Target, a gamma-glutamylcyclotransferase from Lewinellaceae: MSRASEYLFVYGTLRSDIPSSMSKFLRRRATLVGKATVEGRLIDLGGYPGFIAGGGTTKGELYRINADQEAETWQMLDAYEGVSGLPSEEYRRIELEVRVGGGGKFHAQTYEYQLPAGNKPEIPHGDYPPFYRNNPDHRKFTGND

Starting binder, a 63-residue minibinder: MTEKEKKKELILSAAELFGKNSPTGDKEIKNAFIKALKGVSEEEIEKFVEEFLKKYEEVKNAQ

The site on the target combines a largely nonpolar helical patch (M22, F25, M76, A79, Y80), an aromatic and acidic region (Y48, E81, E90, Y91, F141), and a loop running from G82 to E90. The binder meets it mainly with its first two helices. All structures and binding effects here are computational predictions, with no experimental measurements behind them. Each round makes replacements in the working design, the best so far, and is compared with it.

Round 1. Binder N21, in helix 1, hydrogen bonds to target R29. Could N21->Y strengthen predicted binding?

Result: No, it likely weakens binding, and the starting design stays. The variant cannot be placed on the target with confidence, so there are no reliable contacts to explain why tyrosine fares worse in this setting.

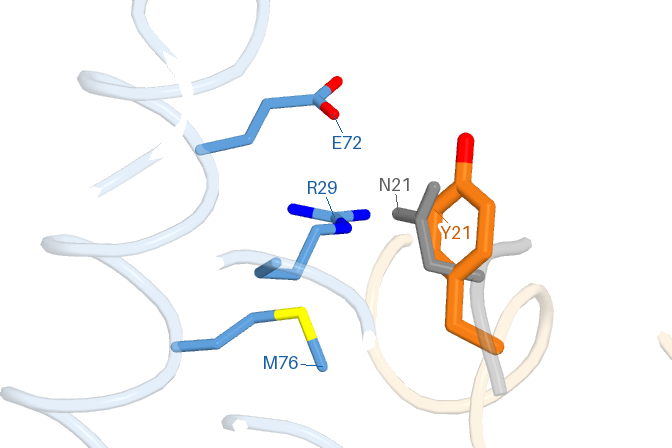
N21->Y overlaid on the earlier pose near target R29, E72 and M76, with the old side chain gray, the new one orange and target residues blue. Here and below, any dashes link polar atoms that lie close in one sampled model; the text goes by what most predictions agree on, which may be fewer bonds.

Round 2. Binder K35, in helix 2, rests against target Y48 and F141. True or false: K35->R is predicted to bind less tightly than the working design.

Result: False; predicted binding is tighter, and R35 is carried forward. Arginine lies against target Y48 and Y91, forms a salt bridge with E81 and hydrogen bonds to the Y80 backbone. Its flat, charged tip has several hydrogen bond donors, which probably suits a pocket that is both aromatic and acidic.

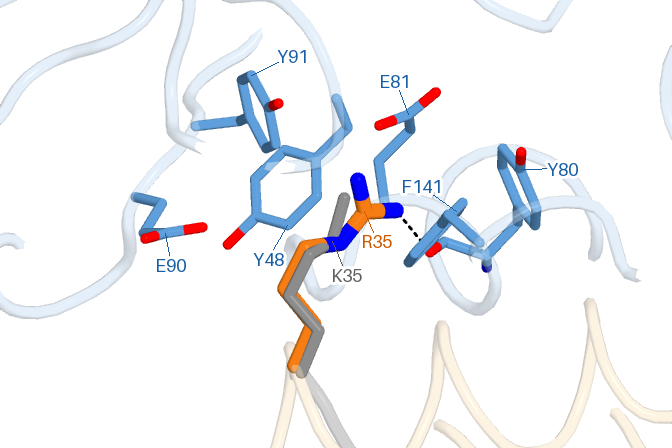
K35->R among target Y48, Y80, E81, Y91 and F141.

Round 3. Binder K38, in the loop after helix 2, hydrogen bonds to target Y48 and forms a salt bridge with E90. Does K38->W improve predicted binding?

Result: No, predicted binding declines sharply, and K38 stays. No dependable pose emerges. Tryptophan cannot pair with the negative charge of target E90, and its rigid ring may fit poorly where a flexible lysine reaches.

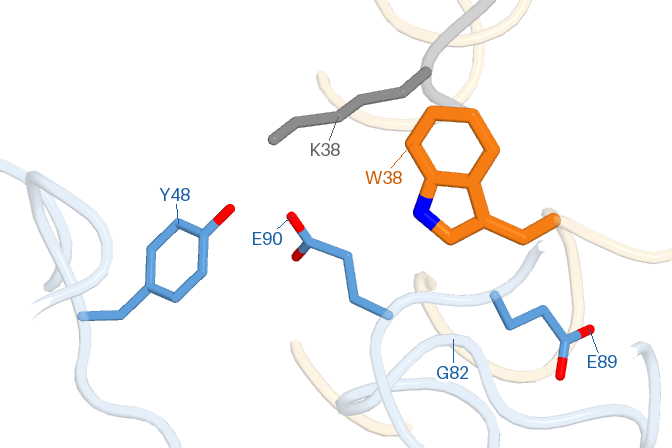
K38->W overlaid on the earlier pose near target Y48, E89 and E90.

Round 4. Binder N31, in helix 2, touches target F141 and hydrogen bonds to its backbone. Could N31->Y boost the computed affinity?

Result: No, it likely reduces affinity a great deal, and is dropped. The binder's placement becomes uncertain. A short amide seems well matched to the nearby target backbone, whereas tyrosine holds its polar group much farther out.

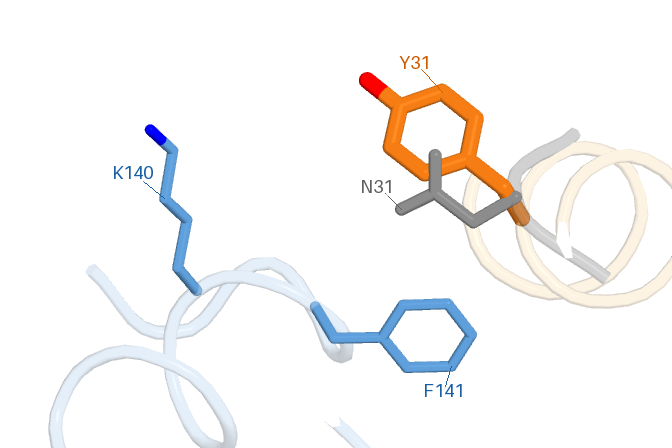
N31->Y beside target K140 and F141.

Round 5. Binder R35 contacts target Y48 and Y91, the Y80 backbone and the charge of E81. True or false: R35->M loosens predicted binding.

Result: True, the variant is expected to bind less tightly, so R35 remains. Its pose is unreliable. Methionine is long and flexible but offers no charge or hydrogen bond donor, which suggests that nonpolar contact alone does not satisfy this pocket.

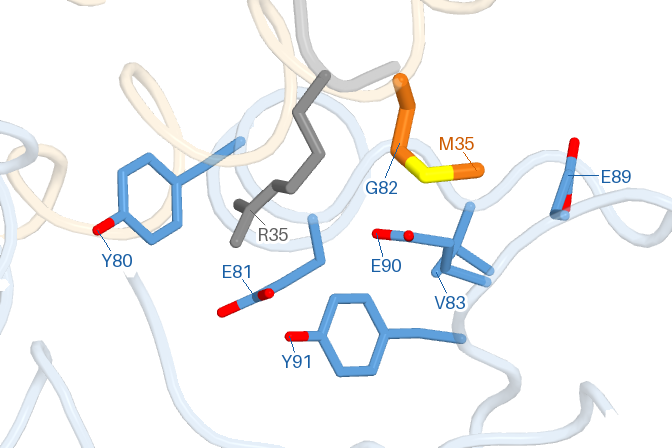
R35->M overlaid on the earlier pose near target Y80, E81, E90 and Y91.

Round 6. Binder E42, in helix 3, has no lasting contact with the target. Compared with the working design, does E42->K bind better in the model?

Result: Yes, modelled binding improves, and K42 joins the working design. Lysine makes no lasting contact either, though the backbone of binder N21 gains a hydrogen bond to target R28. The charge reversal might act on the binder's fold or on long-range attraction to the acidic part of the site, but the contacts do not settle this.

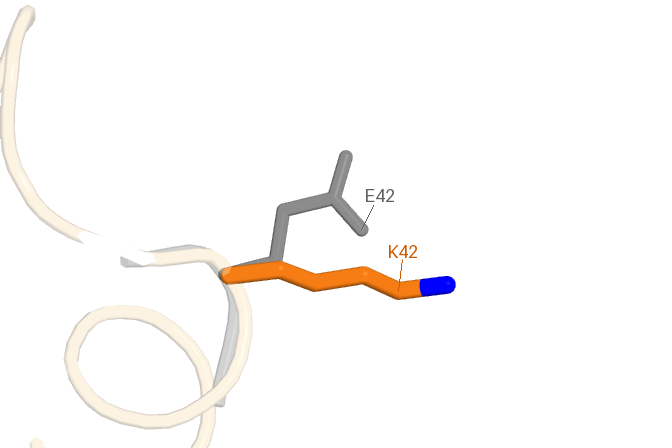
E42->K, with no target residue close enough to be drawn.

Round 7. Binder K6, in helix 1, leans on target L86, while binder A36, in helix 2, only grazes target G82. Could K6->Y/A36->R raise the predicted affinity?

Result: No, affinity likely falls steeply, and neither replacement is kept. The model finds no convincing arrangement. Arginine may crowd the target loop where alanine just fits, or tyrosine may sit badly against L86; the pair does not separate these possibilities.

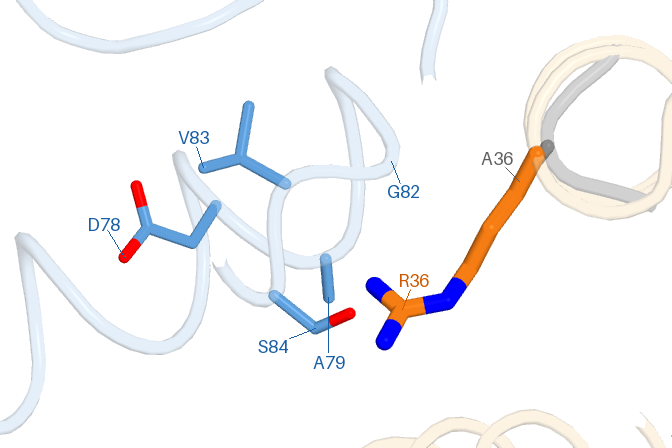
A36->R near target A79, G82, V83 and S84.

Round 8. Binder F18, in helix 1, sits on target M76 and A79, and binder D26, in the loop that follows, hydrogen bonds to target S21. True or false: F18->I/D26->T is predicted to bind less tightly.

Result: True, and by a wide margin, so both are discarded. No trustworthy pose is found. Isoleucine may cover the nonpolar patch less well than a ring, and threonine may miss the bond that aspartate makes, but the loss cannot be assigned to either alone.

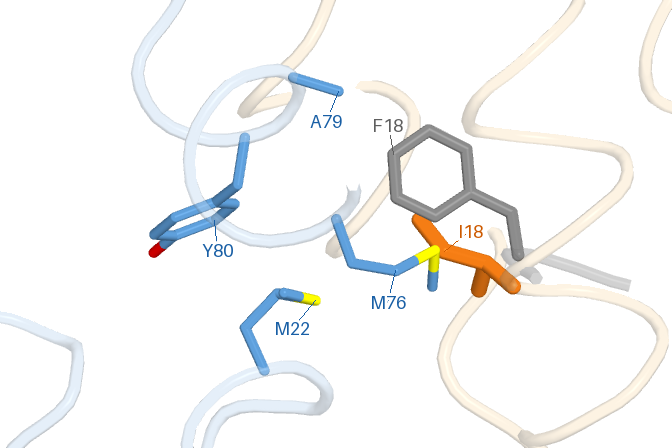
F18->I near target M22, M76, A79 and Y80.

Round 9. Binder D26 bonds to target S21, and binder R35 engages target Y48, Y91, F141, E81 and the Y80 backbone. Does D26->E/R35->K improve on the working design's predicted binding?

Result: No, predicted binding declines greatly, and D26 and R35 stay. E26 has no stable partner. K35 keeps target Y48, F141 and the E81 salt bridge but loses Y91 and the Y80 backbone. Binder helix 1 also loses contacts with target Q75, V83 and L86. Both replacements preserve charge, so reach and shape probably matter, although their shares of the loss are unknown.

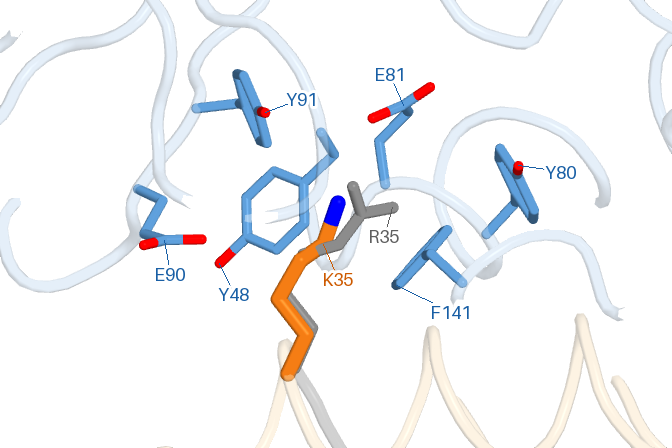
R35->K among target Y48, Y80, E81, Y91 and F141.

Round 10. Binder G39, in the loop after helix 2, makes no persistent target contact. Could G39->I tighten binding in the model?

Result: No, it likely loosens binding, and glycine is retained. I39 reaches target S88, and binder E28 and F33 gain contacts with the target M22 backbone and A79, respectively. However, the salt bridge from binder K27 to target D145 disappears, as does the bond from the binder S13 backbone to target Q75. A branched residue may strain a turn that glycine makes easily, shifting the binder.

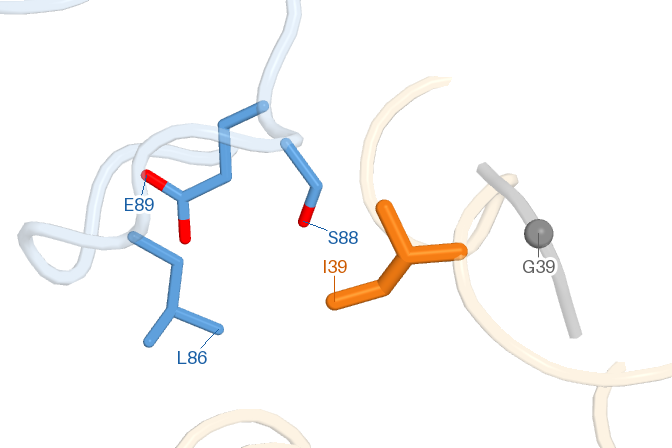
G39->I near target L86, S88 and E89, with the old binder overlaid on the new pose.

Round 11. Binder N31 still touches target F141 and bonds to its backbone. True or false: N31->M lowers the computed affinity.

Result: True, computed affinity is much lower, and N31 stays. The binding arrangement is left in doubt. Methionine could in principle lie against the target's ring, but it cannot reproduce the amide's hydrogen bond. Together with round 4, this points to a need for a short polar side chain.

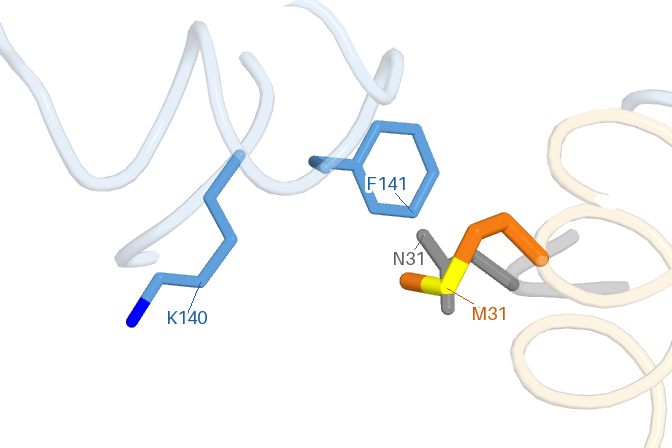
N31->M beside target K140 and F141.

Round 12. Binder S22, in the loop after helix 1, just brushes target M76. Is predicted binding improved by S22->F?

Result: Yes, predicted binding improves, and F22 is adopted. The ring settles against target S21, M22, F25 and M76, probably covering nonpolar surface that serine leaves open. Binder L10 gains target D78 and G82, and binder I29 moves from target M22 to Y80. The binder's backbone bond to target R28 is lost.

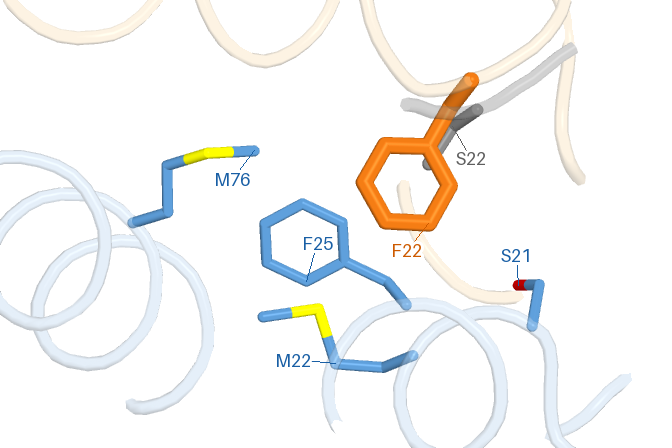
S22->F among target S21, M22, F25 and M76.

Round 13. Binder N31 holds the target F141 backbone, and binder R35 occupies the pocket around target Y48, E81 and Y91. Could N31->D/R35->F enhance predicted binding?

Result: No, it likely weakens binding severely, and the pair is rejected. The complex cannot be modelled reliably. Aspartate has asparagine's size but lacks its hydrogen bond donor, and phenylalanine offers no charge to target E81. Either or both could be responsible.

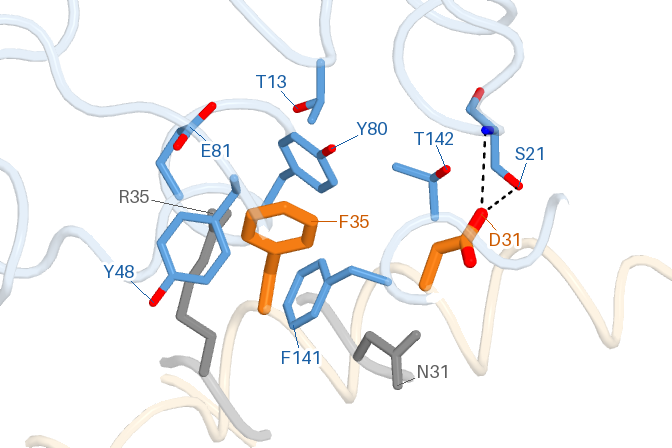
N31->D/R35->F near target Y48, Y80, E81, F141 and T142.

Round 14. Binder A14, in helix 1, lightly touches target Q75 and A79. True or false: A14->Y is expected to bind less tightly than the working design.

Result: True, expected binding is far weaker, so A14 remains. Y14 presses on target A79, and binder F18 gains target Y80. Yet binder L10 loses target D78 and V83, and the binder S13 backbone loses target Q75. The ring seems to wedge apart helices that alanine lets lie close together.

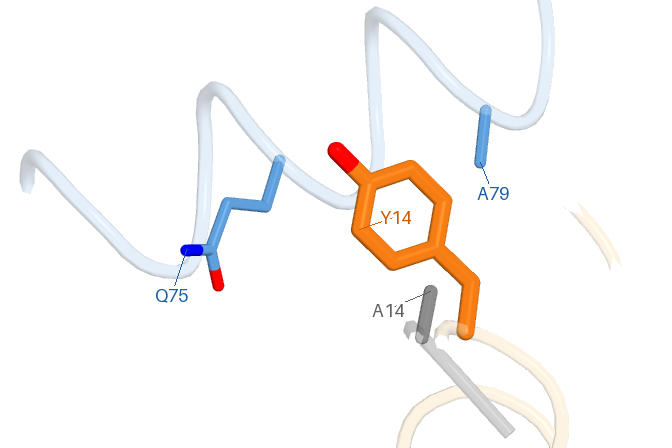
A14->Y facing target Q75 and A79.

Round 15. Binder K7, in helix 1, makes only glancing contact with target S88. Does K7->E give better modelled binding?

Result: No, modelled binding declines, and K7 is kept. E7 lies against target E89, bringing like charges together. That repulsion plausibly outweighs a regained hydrogen bond between the binder N21 backbone and target R28.

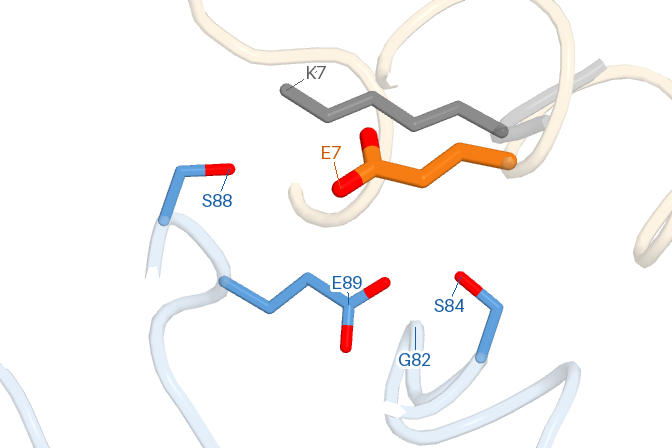
K7->E near target S84, S88 and E89.

Round 16. Binder N21 now rests on target F25 and M76, while binder E43, in helix 3, has no regular target contact. Could N21->Y/E43->D boost the predicted affinity?

Result: Yes, it likely boosts affinity greatly, and both replacements are carried forward. Y21 lies against target F25, E72 and M76 and hydrogen bonds to R29 and E72, while D43 stays clear of the target. Binder K20 gains a salt bridge to target E72, K7 reaches target L86, and F18 reaches target Y80. The binder gives up contacts from E3, L10 and S13 to target S88, A79 and Q75, respectively.

Tyrosine appears suited to the border between nonpolar and charged surface, yet N21->Y alone lowered predicted binding in round 1. The neighboring F22, acquired since then, may help seat it. Because other residues also differ, including D43, the gain cannot be credited to Y21 alone.

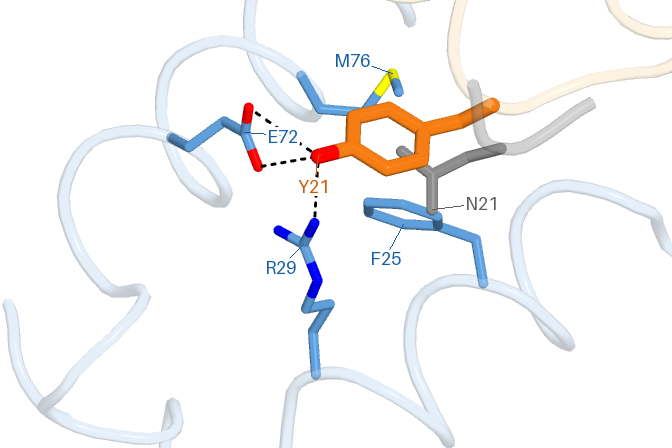
N21->Y among target F25, R29, E72 and M76.

Round 17. Binder K6 lies along target L86. True or false: K6->F makes predicted binding less tight.

Result: True, predicted binding drops markedly, and K6 stays. There is no credible pose to inspect. Although L86 is nonpolar, lysine may suit this edge because its flexible stem touches the leucine while its charge stays in water. Round 7, which also puts a ring here, is consistent with that reading.

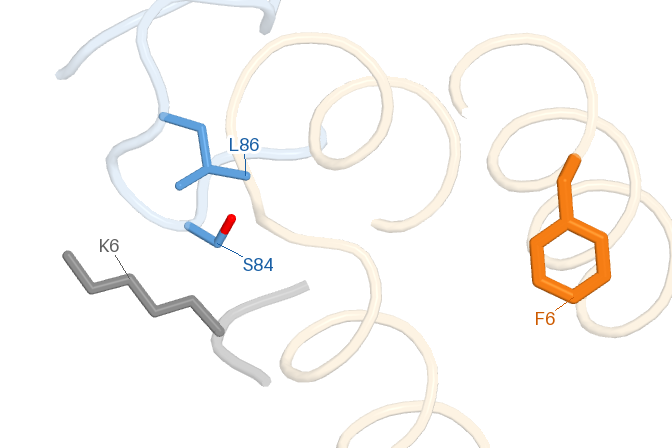
K6->F overlaid on the earlier pose near target S84 and L86.

Round 18. Binder E28, in helix 2, nestles among target S20, S21, Y80 and T142, hydrogen bonding to S20, Y80 and the S21 backbone. Does E28->R improve computed binding?

Result: No, computed binding is much poorer, and the replacement is dropped. The variant has no well-defined position on the target. Arginine is longer and donates hydrogen bonds where glutamate accepts them, so it probably mismatches this pocket in both size and chemistry.

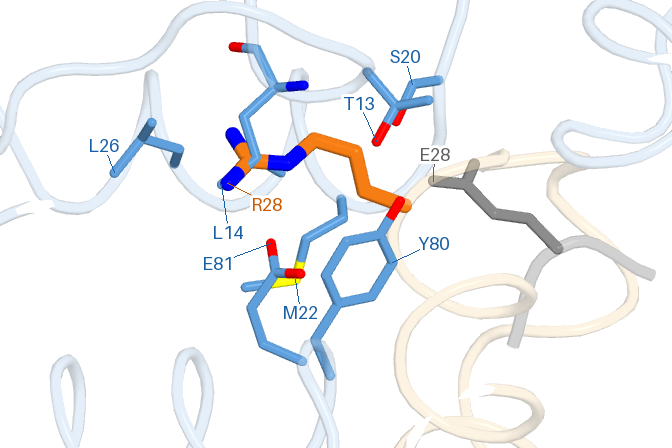
E28->R overlaid on the earlier pose near target S20, M22, Y80 and E81.

Round 19. Binder E28 keeps its hydrogen bonds to target S20, S21 and Y80, and its contact with T142. Could E28->V strengthen predicted binding?

Result: No, it likely reduces binding, though less than arginine does, and E28 stays. V28 still touches target Y80 and T142 but makes none of the hydrogen bonds. A small nonpolar residue apparently fits here while leaving the pocket's polar groups without a partner.

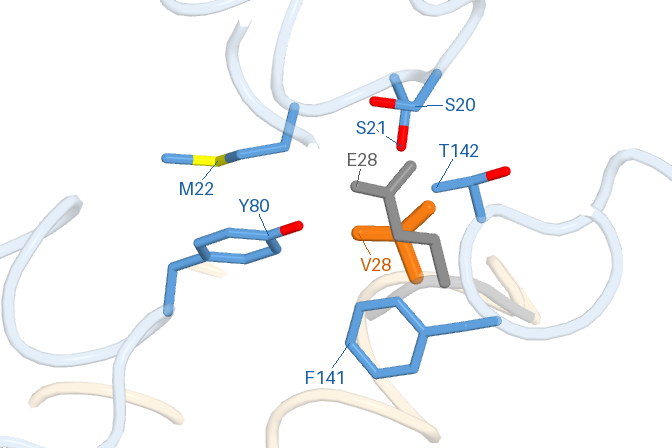
E28->V among target S20, S21, Y80 and T142.

The best design overall comes from round 16 and carries N21->Y/S22->F/K35->R/E42->K/E43->D. Its interface is modelled with confidence, and it is predicted to bind far better than the starting binder.

Final binder: MTEKEKKKELILSAAELFGKYFPTGDKEIKNAFIRALKGVSKDEIEKFVEEFLKKYEEVKNAQ

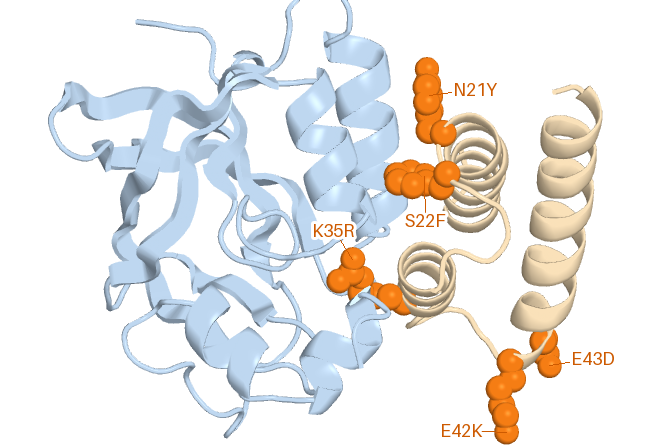
The whole final complex, with the target pale blue, the binder pale orange and the side chains that differ from the start as orange spheres.

Against this target, the predictions favor nonpolar cover for the patch around target M22, F25, M76 and Y80, supplied by binder L17, F18 and F22. Tyrosine at binder position 21 bonds to target R29 and E72 at the rim, but is favored only in the later setting that includes F22 and D43. Along helix 2, they favor precise polar partners: glutamate at 28 for target S20, S21 and Y80, asparagine at 31 for the target F141 backbone, and arginine at 35 for target E81 and the surrounding rings. Binder K7 and K38 answer target E89 and E90, while binder K6 and L10 lie along the target loop. Lysine at binder position 42 is also favored, for reasons the contacts leave unclear.

The predictions argue against rings at binder positions 6, 14, 31 and 38, a negative charge at 7, a branched residue in place of G39, and trading the polar anchors at 28, 31 and 35 for nonpolar side chains. They favor added bulk where it covers open nonpolar surface, and small residues where the two proteins already lie close.